The surface this antibody covers on the ribosomal processing cysteine protease Prp runs from a helix, across the exposed face of several strands, to the neighboring loops. It mixes charged and small polar side chains with a few nonpolar patches.

The target sequence: MINRIEFFKSGDMLTGFECKGHTGFADEGNDVLCAFISSACYLTANTITDVIKLDARASASDGYMSLRIKSSPEKAQDILNGLVLHMTELQKDYPQNIKVTISEV

The starting antibody Fv: VH: EVKLEESGGGLVQPGGSMKLSCAASGFTFSEYYMDWVRQSPEKGLEWVAEIDLETLNYATNYAESVKGRFTISRDDSRSVVYLQMNNLKPEDTGIYYCTGPSGRYWGQGTTLTVSS VL: DIVLTQSPASLAVSLGQRATISCRASESVNVILSRNRNWFQQKAGQPPKFLIYATKKLASGVPARFSGSGSGTDFSLIIHPVEEDDTAVYFCQQINLDYTTFGGGTKLEIK

Predicted structure:
Amino acid sequence: MINRIEFFKSGDMLTGFECKGHTGFADEGNDVLCAFISSACYLTANTITDVIKLDARASASDGYMSLRIKSSPEKAQDILNGLVLHMTELQKDYPQNIKVTISEV
Amino acid sequence: EVKLEESGGGLVQPGGSMKLSCAASGFTFSEYYMDWVRQSPEKGLEWVAEIDLETLNYATNYAESVKGRFTISRDDSRSVVYLQMNNLKPEDTGIYYCTGPSGRYWGQGTTLTVSS
Amino acid sequence: DIVLTQSPASLAVSLGQRATISCRASESVNVILSRNRNWFQQKAGQPPKFLIYATKKLASGVPARFSGSGSGTDFSLIIHPVEEDDTAVYFCQQINLDYTTFGGGTKLEIK
């Protein structure tokens, strides 16, 4: 059971993320961890779209969440780097259940 | 006032090529992604392609029906978006609109006809 | 890809009455994605005109007799009261992560 979060970047700027996990029959501990990850991702997406008000696209379904910024991402760097930090700290605590990657787009 | 003006449409034979241009003014062109959308009686409005701004690496996306045949590009210094269309098919016939910023404005369109 | 189904294809409404145009997405759209759902008005011989964005927000210069609503897979355009100037084709749109889709259009006529 692996929760995967992939951050996207363009040069030095983060531009979005994609979060994938398991659904259905999950271990009890994984259900709680999925909730933590989902809550952080929704907070980040809502902040970017509705508080910072950047042009962005978000998609969500059971076990899936993504956000892609479609305007200048500069004002989202602090919240996105905060999510990176949050997820990498969770990975340290749950190395068999969380994988964090950053990809150039 | 935001203005988008498409040009370059015309009659072309199947398998041919055509390049459309869209001149933009009235907004900071370089800060917005841009799209091409086409319209025909058979298919209605159909999104064709989009291109992001420079800070997003000018990333592009295409409708499956045109992927591999069409190329969207932009010149921020001239405030122009382009659509290079290769291997044209009769089903590509329609009015081609340039749209932005964020789909809020549409040009008047330029007509492409692909026919023998 | 997500498909948008508009209904009805054509609608005739008496002056001053209510017109309701429906759009259904083939997959569920949650509340975060509400900003991705728009409506356009196209009068004969003109390009589409931006009408409603983010499901229910009016574009600049659009009269208050236009409104939008929706949740889940369904969203609607409501015109009340209908005026003669509203004769047009109306299109719904959903902007997805890496592609955009339009509904098939609804022709509104004043009877």

Heavy and light chain residues carry the prefixes H: and L:, target residues have none, and numbering is sequential along each chain. All structures here are computed, and every verdict on binding comes from a prediction about the interface, not from a measurement. Each variant is compared with the current lead, initially the starting antibody.

## Variant 1: L:32 and L:97

We begin with L:I32->P and L:L97->W, and predicted affinity is essentially unchanged. L:I32 rests against Y42 and A58, whereas proline finds no lasting contact. Tryptophan gives up leucine's packing along R57, A58 and S59 and reaches F8, S66, L67 and R68 instead. The gains may offset the losses, and we keep the starting design.

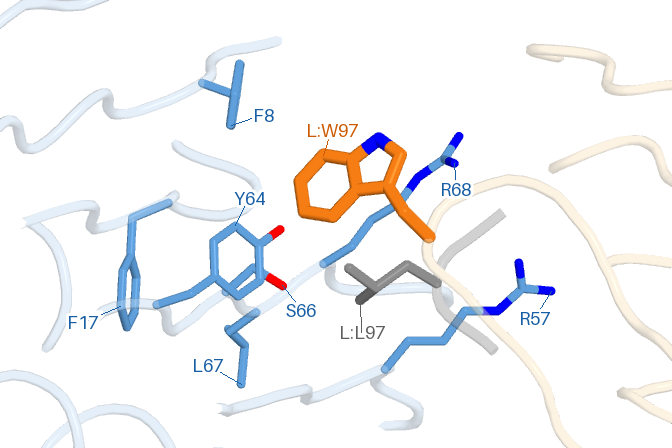
L:L97->W near F8, R57, S66, L67 and R68, with the old side chain gray, the new one orange and target residues blue. These views use one predicted model apiece and draw its polar contacts as dashes; the text counts only contacts that most of the models share.

## Variant 2: H:50 and L:30

H:E50->P with L:N30->D is strongly disfavored by the calculation. In the current lead, H:E50 forms salt bridges with R57 and K70, while L:N30 only grazes Y42 and A60. The variant has no reliable pose to inspect. Proline removes the charge and could distort the antibody's backbone, making it the likelier cause.

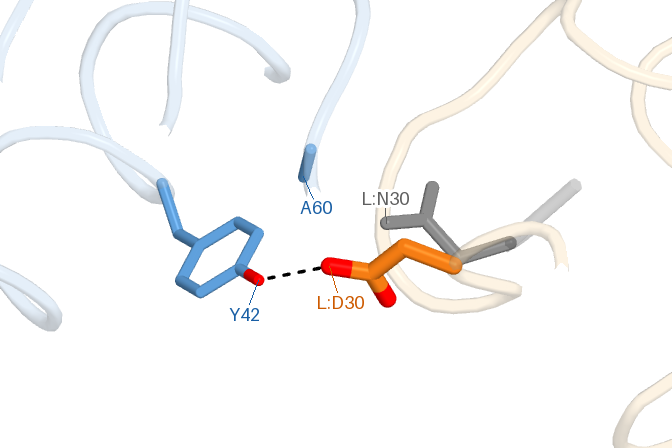
L:N30->D beside Y42 and A60.

## Variant 3: H:56 and H:102

With H:L56->E and H:S102->R, predicted affinity decreases sharply. H:L56 normally nestles among T15, K70 and P73, and H:S102 hydrogen-bonds to D55. The model cannot place this variant with confidence. A charge may be unwelcome where leucine packs, or arginine may be too long for serine's place.

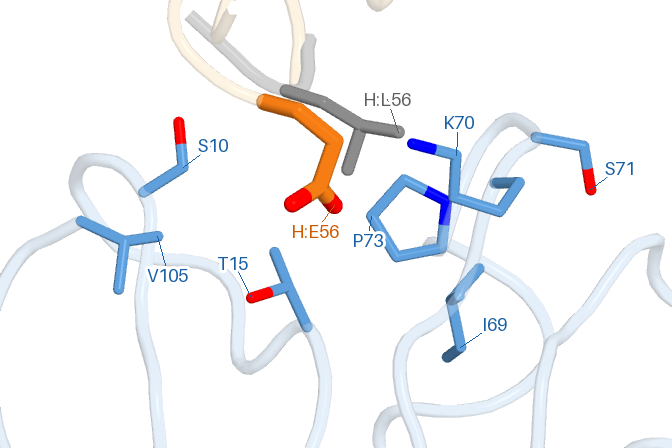
H:L56->E, with the variant laid onto the earlier design's pose, near T15, K70 and P73.

## Variant 4: H:50 and L:97

Next come H:E50->A and L:L97->F, which the calculation heavily disfavors. Again no trustworthy pose emerges. Alanine cannot pair with R57 or K70, and phenylalanine replaces a leucine lying along R57 to S59. Since the larger tryptophan is tolerated at L:97 in variant 1, suspicion falls on losing the glutamate.

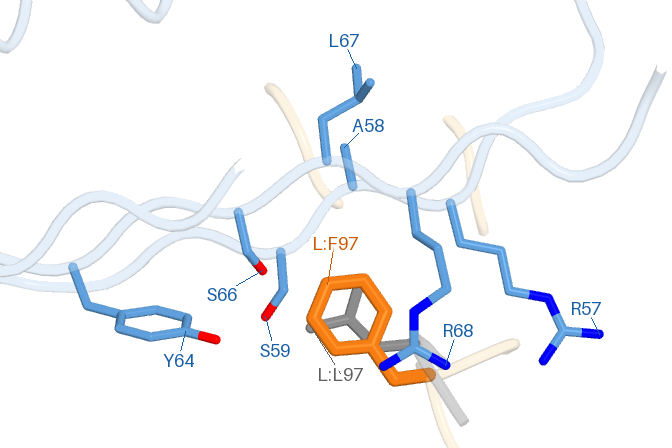
L:L97->F among R57, A58, S59 and R68.

## Variant 5: H:33 and L:36

Combining H:Y33->E with L:N36->Q brings a large decrease in predicted affinity. The tyrosine packs against K70 in the current lead, while the asparagine just brushes A56 and A58. The new pose is too uncertain to read, but glutamate may be a poor substitute for a broad ring against lysine.

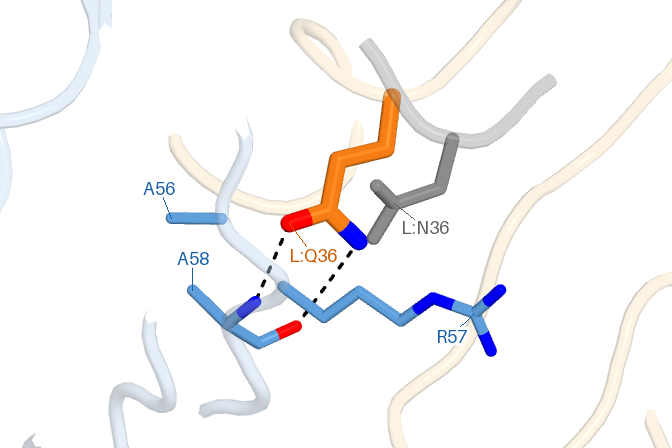
L:N36->Q next to A56, R57 and A58.

## Variant 6: H:52 and L:30

The pair H:D52->L and L:N30->M is favored by the calculation. Leucine replaces a salt bridge to K70 with packing on the same residue, plausible because lysine has a long hydrocarbon stem. Methionine stays peripheral, skimming Y42, A60 and now S61. Elsewhere, L:R35 gains packing on T49, and the L:L97 backbone bonds to K70. We cannot divide the credit, and both mutations enter the current lead.

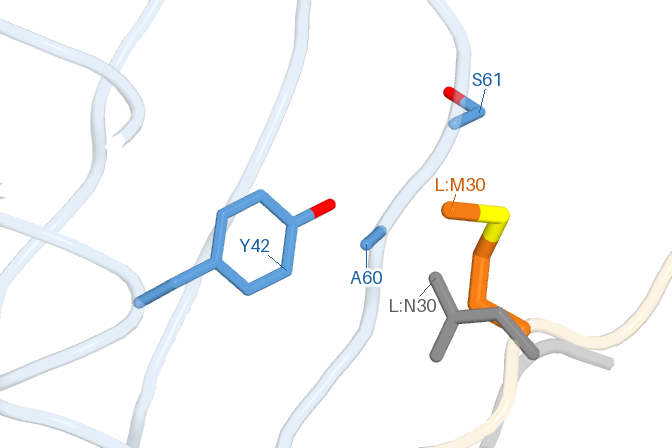
L:N30->M near Y42, A60 and S61.

## Variant 7: H:33 and H:57

Predicted affinity decreases steeply when H:Y33->E is paired with H:N57->K. Yet each makes a salt bridge, glutamate with R57 and lysine with E104. The price is tyrosine's packing on K70 and asparagine's hydrogen bonds to S10 and the V105 backbone. Exposed ion pairs often repay little of the cost of shedding water, which may apply here.

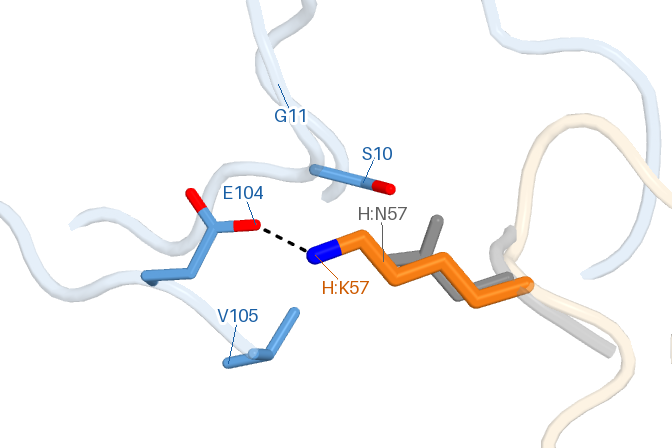
H:N57->K beside S10, E104 and V105.

## Variant 8: H:56 and L:99

The calculation strongly disfavors H:L56->S together with L:Y99->N. It offers no dependable pose, so we reason from the current lead, where H:L56 sits against T15 and K70 and L:Y99 scarcely reaches R57. Serine is probably too small and polar to replace that packing, though the tyrosine could also support its own loop.

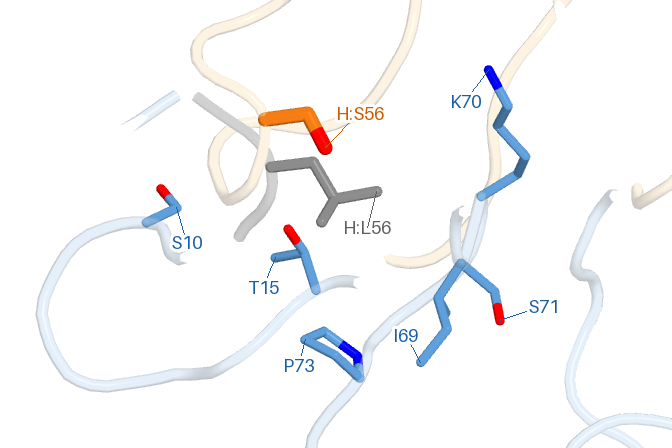
H:L56->S near T15, K70, S71 and P73.

## Variant 9: H:53 and L:35

With H:L53->P and L:R35->K, predicted affinity increases. Proline keeps leucine's contact with S71 but releases S72, which H:E31 now engages through packing and a backbone-to-backbone hydrogen bond. H:Y33 also gains packing on D55. Lysine preserves the salt bridge to D50 while dropping arginine's hydrogen bonds to N46 and T49, and L:L97 leaves A58 and S59. A better-seated heavy chain may outweigh these losses. Both mutations are carried forward.

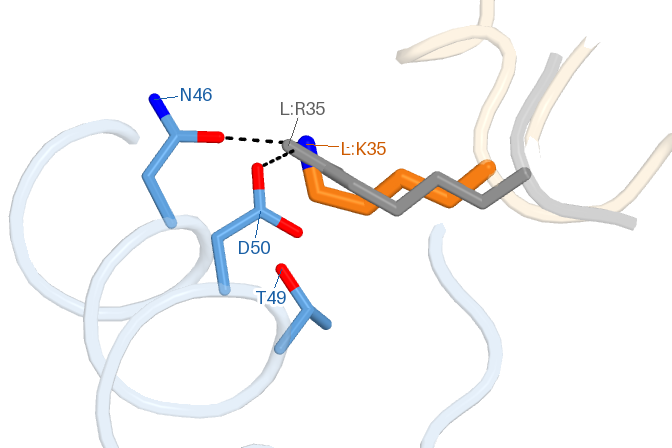
L:R35->K facing N46, T49 and D50.

## Variant 10: H:56 and L:97

H:L56->F plus L:L97->D leaves predicted affinity about level. Phenylalanine retains T15, K70 and S71 and adds I69, so a larger nonpolar group seems to fit. Aspartate loses packing on R57 and R68 but keeps the backbone hydrogen bonds to R57 and K70. Salt bridges from H:E50 and L:D98 to K70 also disappear. The current lead stays.

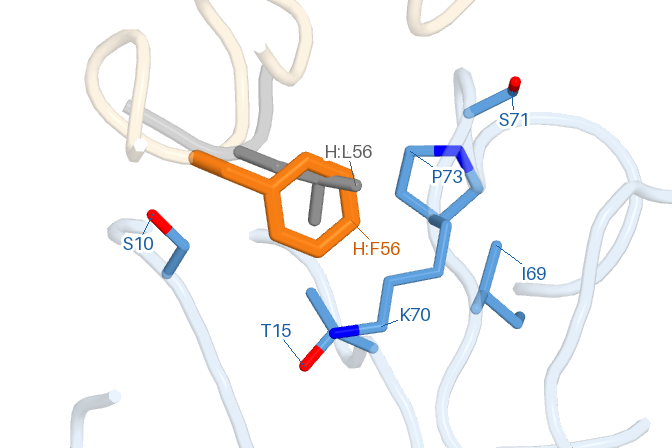
H:L56->F among T15, I69, K70 and S71.

## Variant 11: H:56 and L:31

The combination of H:L56->P and L:V31->I is disfavored by the calculation. Neither residue at L:31 holds a steady target contact. Proline trades leucine's packing on T15, K70 and S71 for faint touches on S10, I69 and V105, and both H:T55 and H:N57 lose their hydrogen bonds to S10. It probably reshapes the loop as well as shortening the side chain.

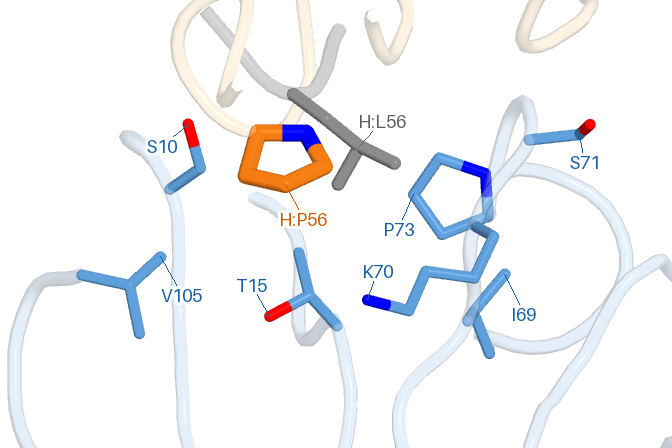
H:L56->P near S10, T15, I69, K70 and V105.

## Variant 12: H:32 and H:33

Making H:Y32->R and H:Y33->F together decreases predicted affinity substantially. Arginine turns a glancing contact with D55 into a salt bridge, but H:S102 loses its hydrogen bond to that aspartate. Phenylalanine still packs on D55 and K70, yet the backbone bond from H:33 to S71 is gone, as is the one from H:T55 to S10. These losses suggest shifted loops, for which either mutation could be responsible.

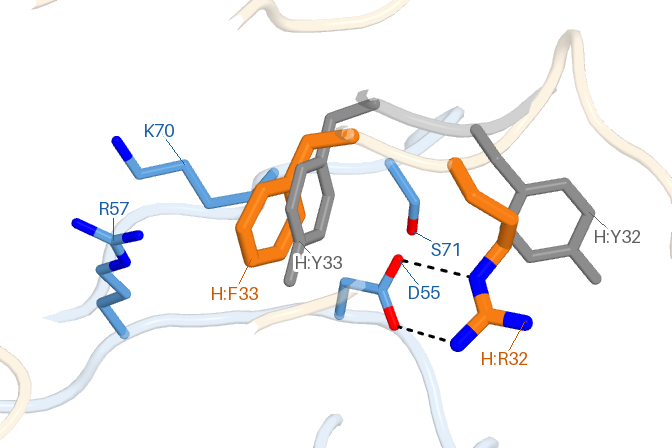
H:Y32->R and H:Y33->F with D55, R57, K70 and S71.

## Variant 13: L:95 and L:96

For L:I95->M with L:N96->G, predicted affinity increases. Methionine packs on R57 as isoleucine does, and glycine keeps the backbone hydrogen bond to it. R57 gains a hydrogen bond from H:Y33 while losing its bonds to H:E50 and the L:L97 backbone, and L:D98 lets go of K70. These contacts do not clearly explain the gain, though more flexible residues might ease the fit. Both mutations join the current lead.

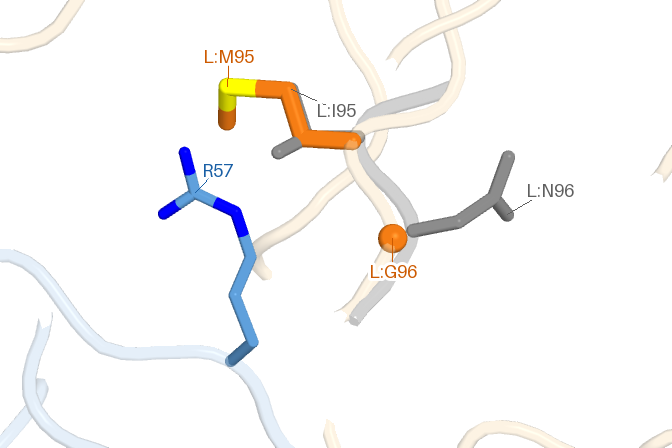
L:I95->M and L:N96->G around R57.

## Variant 14: H:32 and H:102

H:Y32->V alongside H:S102->N is heavily disfavored by the calculation. Valine skims D55 and S71 much as tyrosine does, and asparagine keeps the hydrogen bond to D55. The visible loss is the backbone bond from H:Y33 to S71, which also vanishes when H:Y32 is replaced in variant 12. That tyrosine may brace the loop, but the contacts hardly account for so large a drop.

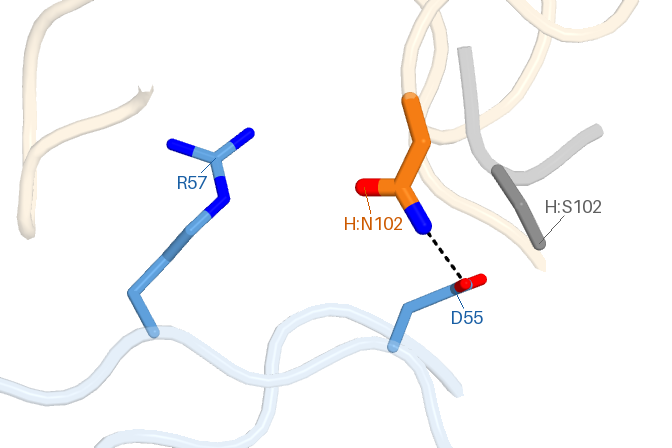
H:S102->N beside D55 and R57.

## Variant 15: H:55 and L:36

H:T55->V with L:N36->Q makes no appreciable difference to predicted affinity. Valine keeps the backbone bond to S10 and adds packing on P73. Glutamine stays against R57 and adds a hydrogen bond to the A58 backbone, while L:L97 exchanges R68 for A58. We keep the current lead. Tolerance of glutamine here points toward H:Y33->E as the problem in variant 5.

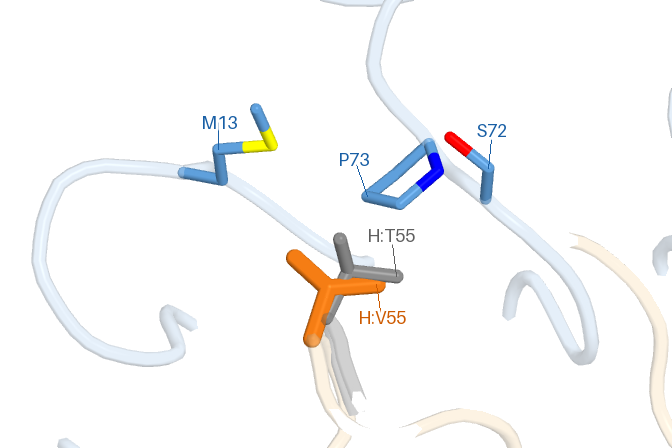
H:T55->V near M13, S72 and P73.

## The resulting design and its target

The best design overall is variant 13, whose predicted affinity is far above that of the start, with a confidently modelled interface. It carries H:D52->L, H:L53->P, L:N30->M, L:R35->K, L:I95->M and L:N96->G.

Its sequence: VH: EVKLEESGGGLVQPGGSMKLSCAASGFTFSEYYMDWVRQSPEKGLEWVAEILPETLNYATNYAESVKGRFTISRDDSRSVVYLQMNNLKPEDTGIYYCTGPSGRYWGQGTTLTVSS VL: DIVLTQSPASLAVSLGQRATISCRASESVMVILSKNRNWFQQKAGQPPKFLIYATKKLASGVPARFSGSGSGTDFSLIIHPVEEDDTAVYFCQQMGLDYTTFGGGTKLEIK

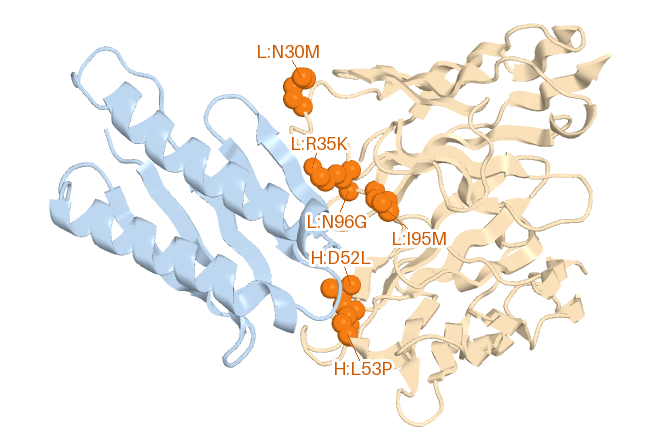
The whole final complex, with the target pale blue, the binder pale orange and side chains that differ from the start as orange spheres.

So what does this target want? Because the mutations come in pairs, preferences at single positions remain inferences. The predictions favor surrounding K70 with packing from tyrosine at H:33 and leucine at H:52, with glutamate at H:50 supplying the opposite charge. At H:56 they favor a sizeable nonpolar residue, leucine or phenylalanine, against T15, K70 and S71. Proline suits H:53, beside backbone hydrogen bonds from H:31 and H:33 to S72 and S71. Small polar residues, H:N57 and H:S102, meet S10 and D55.

On the light chain, the favored arrangement sets methionine at L:95 against R57, with glycine at L:96 bonding through its backbone, and a positive charge at L:35 opposite D50. L:97 appears permissive while its backbone bonds persist.

The predictions argue against charged or small residues at H:56, against removing H:E50, and against replacing the tyrosines at H:32 and H:33 or the serine at H:102. They also warn against trading established packing and backbone hydrogen bonds for a new salt bridge.